# Nanobody swaps against a Bacteroidota DUF1508 protein

An isoleucine on one of the target's strands lay beneath the CDR2 loop of a 117-residue nanobody. The target was a DUF1508 domain-containing protein from Bacteroidota.

Target sequence: MKKPTYTIIEHEDGFNLRLLNENDELILGSTNYTTFKECEKFLATLKVHMCFQTNFCRTKNAKGKFGFEIRTCWDDLIAISNQYETRNEREEAMLEAFDSNKKAVFIYGKHPIQKPISLMHCA

Starting binder: QVQLVESGGGLVQPGGSLRLSCAASRSLSSFYETGWYRQAPGKERESVASHNFLGITDYADSVKGRFTISRDNAKNTVYLQMNSLKPEDTAVYYCTTRDSQDSGESWGQGTQVTVSS

That isoleucine, target I80, met binder N52, F53 and L54 (numbering is sequential along each chain, not an antibody scheme). Each design was made from the best so far, called the reference, and compared with it. All structures and outcomes were computed, not measured.

## N52->G, F53->W and D58->N

Computationally, the binder carrying these CDR2 swaps bound far less favorably than the reference. N52 and F53 had rested on target I80, F53 also on target S30 and T31, and D58 had formed a salt bridge with target K65. No reliable pose emerged, and no single swap could be blamed.

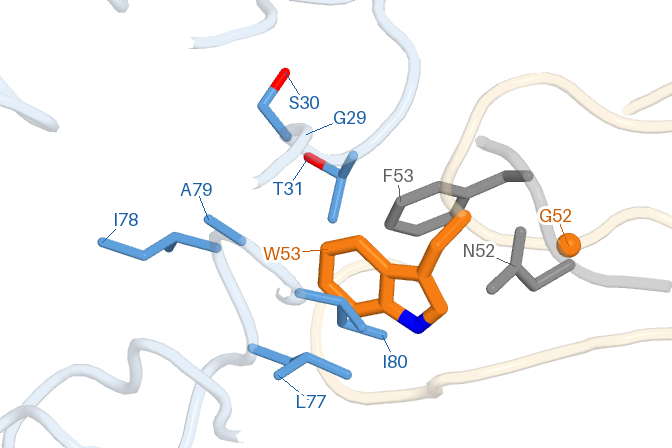
F53->W and N52->G near target T31 and I80, with old side chains gray, new ones orange and target residues blue. Dashes in these pictures mark polar contacts in a single prediction; the text goes by what most predictions agree on, which may be fewer bonds.

## N52->D

For N52->D, predicted binding went sharply downward. Asparagine had leaned on target I80, whereas the aspartate design could not be placed with confidence. The side chains are similar in size, so the likely cost was a negative charge against a hydrophobic surface.

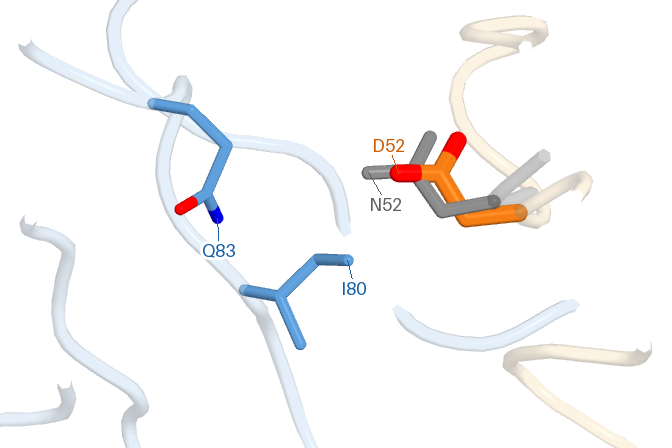
N52->D beside target I80 and Q83.

## F53->V

The thing to know about F53->V is that it greatly strengthened the modelled interaction, making this design the reference. Valine kept target T31 and I80 but left target S30. The pose shifted: binder Y32 gained target S30 and T31, while some contacts went, including binder D58's salt bridge. The smaller side chain may have let CDR1 settle closer.

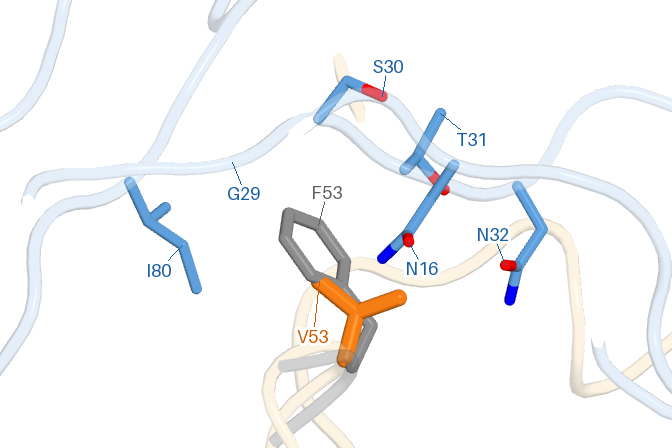
F53->V among target S30, T31 and I80.

## S29->R, N52->I and S103->N

Benchmarked against the reference, this design ranked far lower for predicted binding. In CDR1, S29 had touched target D13 and made a backbone hydrogen bond to target N32. Binder N52 had met target I80, and S103 in CDR3 had grazed target R71 and D75. Added bulk was a possible cause, but no dependable pose showed where.

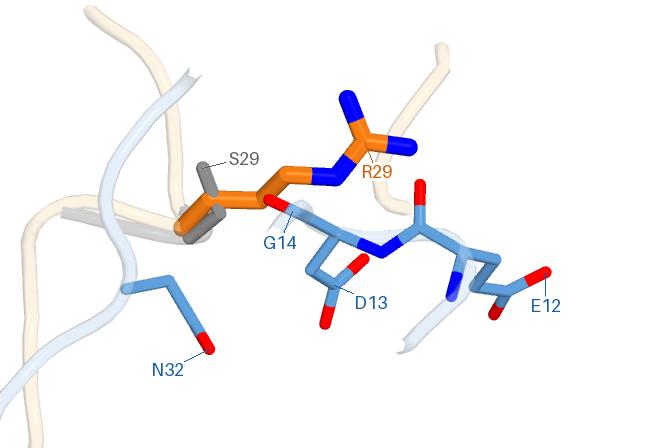
S29->R, overlaid on the earlier pose, near target D13 and N32.

## D58->E

Taken on its own, D58->E appeared neutral for predicted binding and was not kept. Aspartate had hydrogen-bonded to target Q83. The longer glutamate instead hydrogen-bonded to target N61, lay against K63 and paired with K65, apparently an even trade.

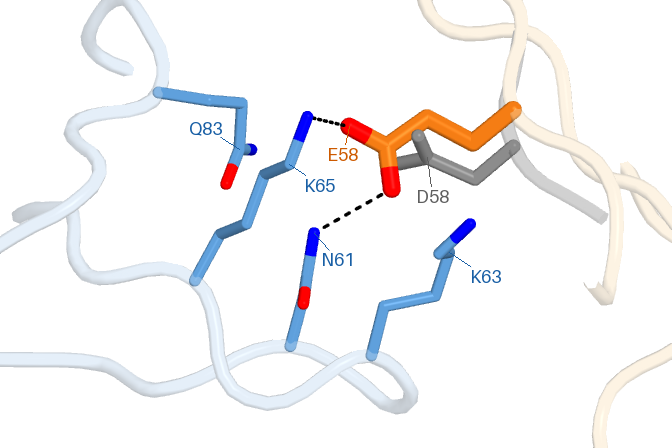
D58->E with target N61, K63, K65 and Q83.

## S30->T, R98->K and Q101->E

The binder carrying these swaps was computed to bind much less favorably than the reference. Binder S30 had made a backbone hydrogen bond to target T31. In CDR3, R98 had paired with target E69, and Q101 had brushed target D76. The new pose was uncertain. Glutamate might have been repelled by D76, but that swap was not isolated.

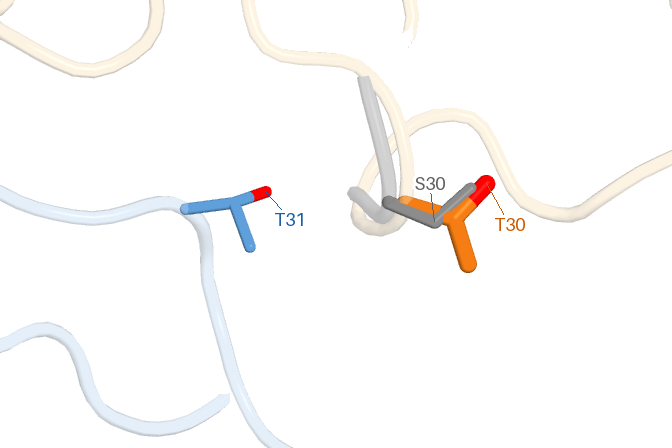
S30->T, overlaid on the earlier pose, beside target T31.

## R98->S

With R98->S, the direction of predicted binding was steeply downward. Arginine had formed a salt bridge with target E69, despite the like charge of target R71 nearby. Short, neutral serine gave no trustworthy pose, suggesting that the bridge outweighed the repulsion.

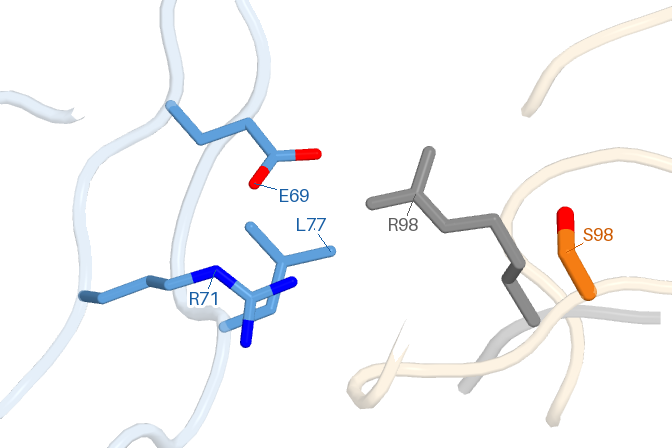
R98->S near target E69, R71 and L77.

## Y59->N

The point about Y59->N is that it left the modelled interaction about the same, and it was not kept. This CDR2 tyrosine had only skimmed target K63. Asparagine hydrogen-bonded to that lysine through its backbone, which needs no particular side chain.

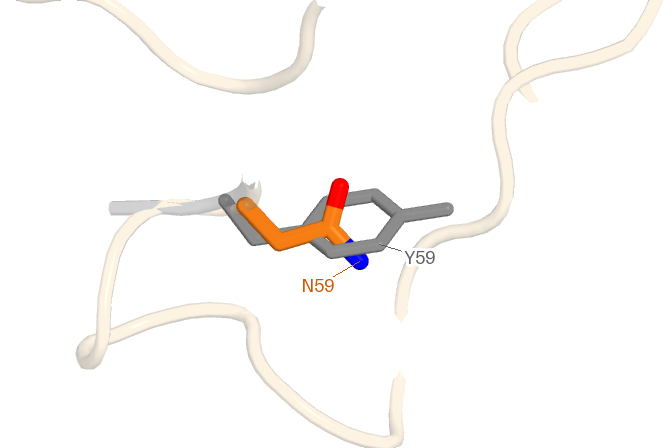
Y59->N, with no target residue close enough to draw.

## L54->D

Set against the reference, L54->D ranked far lower for predicted binding. Leucine had nestled against target L26, G29 and I80, and aspartate yielded no convincing pose. This nonpolar patch probably could not repay the cost of stripping water from a carboxylate.

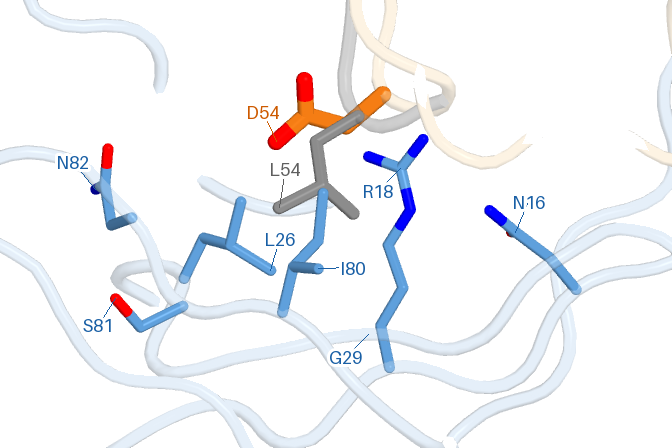
L54->D, overlaid on the earlier pose, near target L26, G29 and I80.

## Y32->F

By itself, Y32->F in CDR1 appeared to favor modelled binding, and the design became the reference. Both rings lay against target S30, T31 and L77 through I80. Removing the hydroxyl cost hydrogen bonds to the target backbone, while binder L54 gained target S81 and binder I56 gained target N82. Those bonds may not have compensated for burying a polar group.

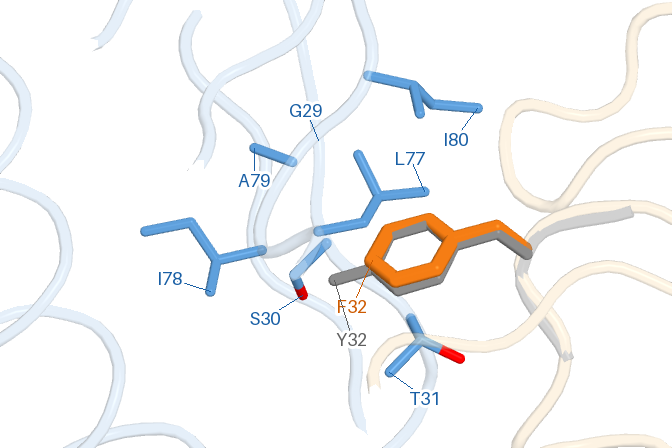
Y32->F among target S30, T31 and L77 through I80.

## F31->L, I56->N and D102->G

Computationally, this design bound more favorably than the reference and replaced it. Binder position 31 still only grazed target T31, N56 kept target Q83 but lost N82, and G102 brushed target R71, D75 and D76, where aspartate had made no lasting contact. Binder D58 regained its salt bridge to target K65, while framework R71 lost its own to target D13. No swap could be credited individually.

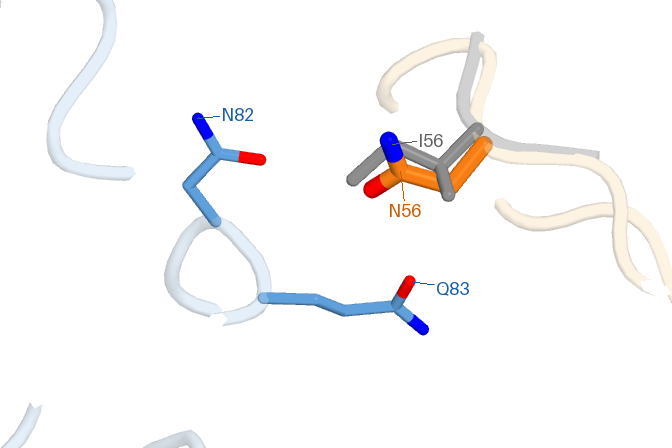
I56->N beside target N82 and Q83.

## R98->K

For R98->K, predicted binding moved in neither direction, and arginine stayed. Lysine preserved the salt bridge to target E69, remained near target R71 and added contact with target L77. Given the serine result, positive charge with sufficient reach seemed to be what mattered.

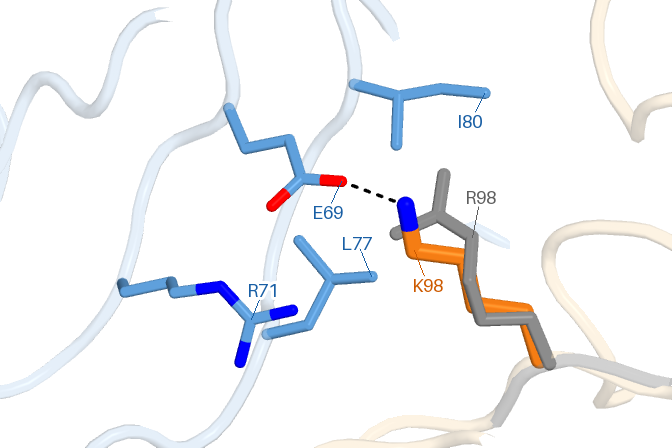
R98->K near target E69, R71 and L77.

## G102->D

The thing to note about G102->D is that it left the modelled interaction essentially alone, so glycine stayed. The restored aspartate lay against target D75, which glycine had only brushed. The earlier gain therefore probably owed more to F31->L, I56->N or both.

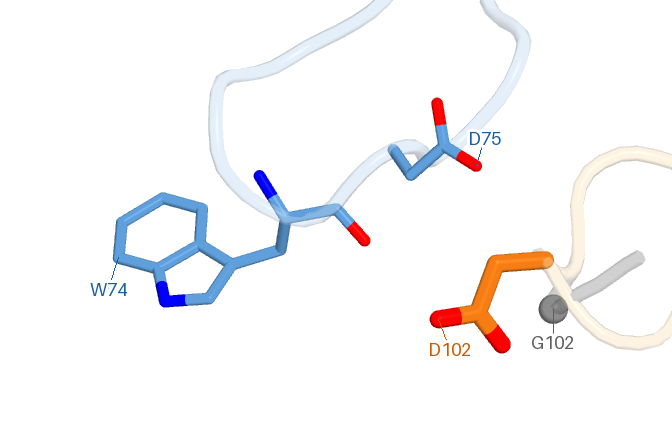
G102->D beside target W74 and D75.

## F32->N

Compared with the reference, F32->N ranked far lower for predicted binding. The ring had spanned target S30, T31 and L77 through I80, and without it no reliable pose was found. Small, polar asparagine presumably could not cover the surface that either aromatic residue had.

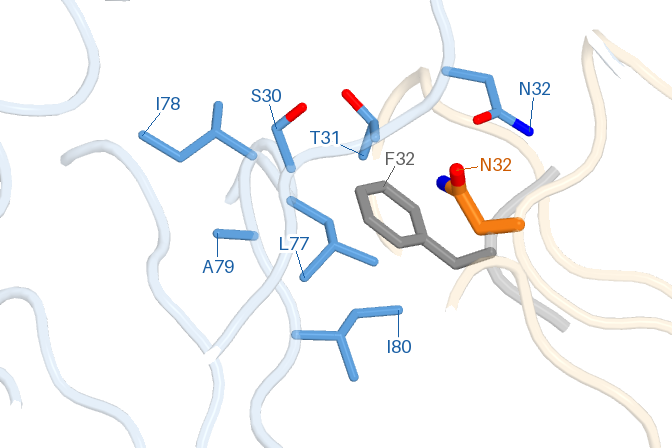
F32->N among target S30, T31 and L77 through I80.

## S30->T, D58->E and S100->G

Taken together, these swaps appeared neutral for predicted binding and were not kept. Binder position 30 stayed in light contact, and E58 held the salt bridge to target K65 but lost the hydrogen bond to Q83. In CDR3, G100 retained serine's backbone-to-backbone hydrogen bond with target L77. Tolerance of S30->T here and R98->K earlier cast suspicion on Q101->E, though the reference had changed since that swap.

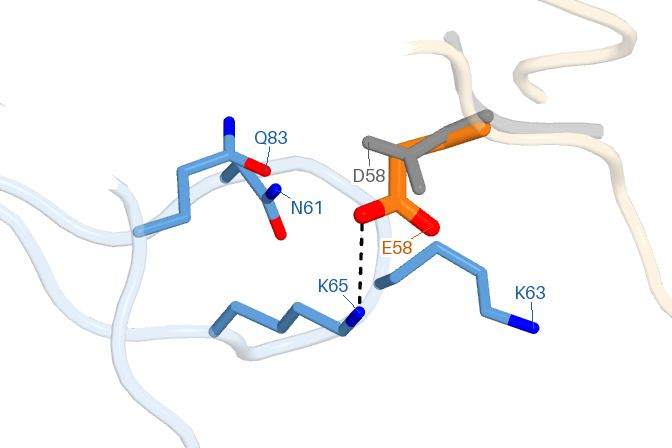
D58->E near target N61, K63, K65 and Q83.

## Y59->E

The binder carrying Y59->E was computed to bind comparably to the reference, which stood. Tyrosine's backbone hydrogen bond to target K63 gave way to a glancing contact, and no salt bridge formed. As with asparagine, the side chain seemed to matter little.

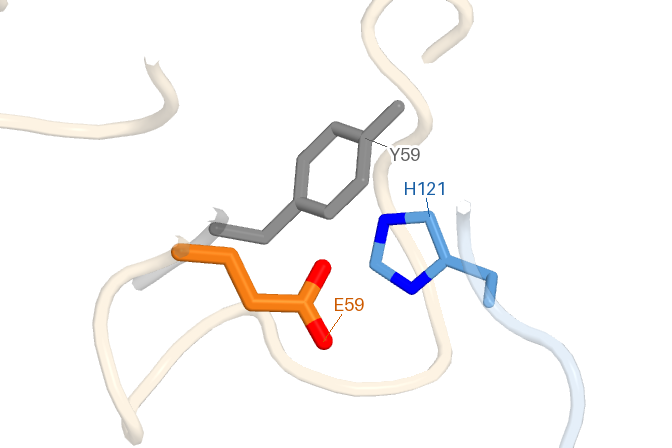
Y59->E with target H121.

## N56->Q

With N56->Q, predicted binding stayed about level, and asparagine was retained. Glutamine exchanged contact with target Q83 for a hydrogen bond to target N82. Binder L54 lost target S81 and binder D58 lost its bond to target Q83, perhaps cancelling any benefit.

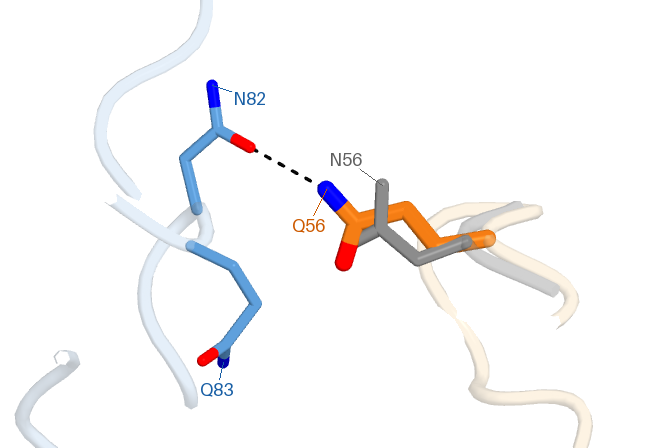
N56->Q beside target N82 and Q83.

## F31->L, Y32->F, F53->V, I56->N and D102->G combined

The best design carried these five swaps. It ranked far above the start for predicted binding, with a confidently modelled interface.

Final binder: QVQLVESGGGLVQPGGSLRLSCAASRSLSSLFETGWYRQAPGKERESVASHNVLGNTDYADSVKGRFTISRDNAKNTVYLQMNSLKPEDTAVYYCTTRDSQGSGESWGQGTQVTVSS

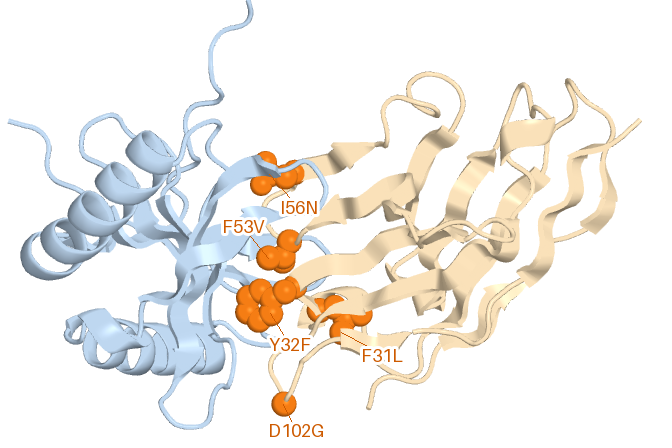
The final complex, with the target pale blue, the binder pale orange and side chains that differ from the start as orange spheres.

The predictions favored a binder that covered target I80 and its neighbors with nonpolar side chains: phenylalanine over tyrosine at binder position 32, compact valine at 53 and leucine at 54, with neutral asparagine alongside at 52. They also favored arginine or lysine at binder position 98, facing target E69. Binder position 58 accepted either acid, 56 either amide, and 59 and 102 each residue tried. The swaps to avoid were those placing aspartate at binder position 52 or 54, trading the ring at 32 for a small polar group, or removing the positive charge at 98.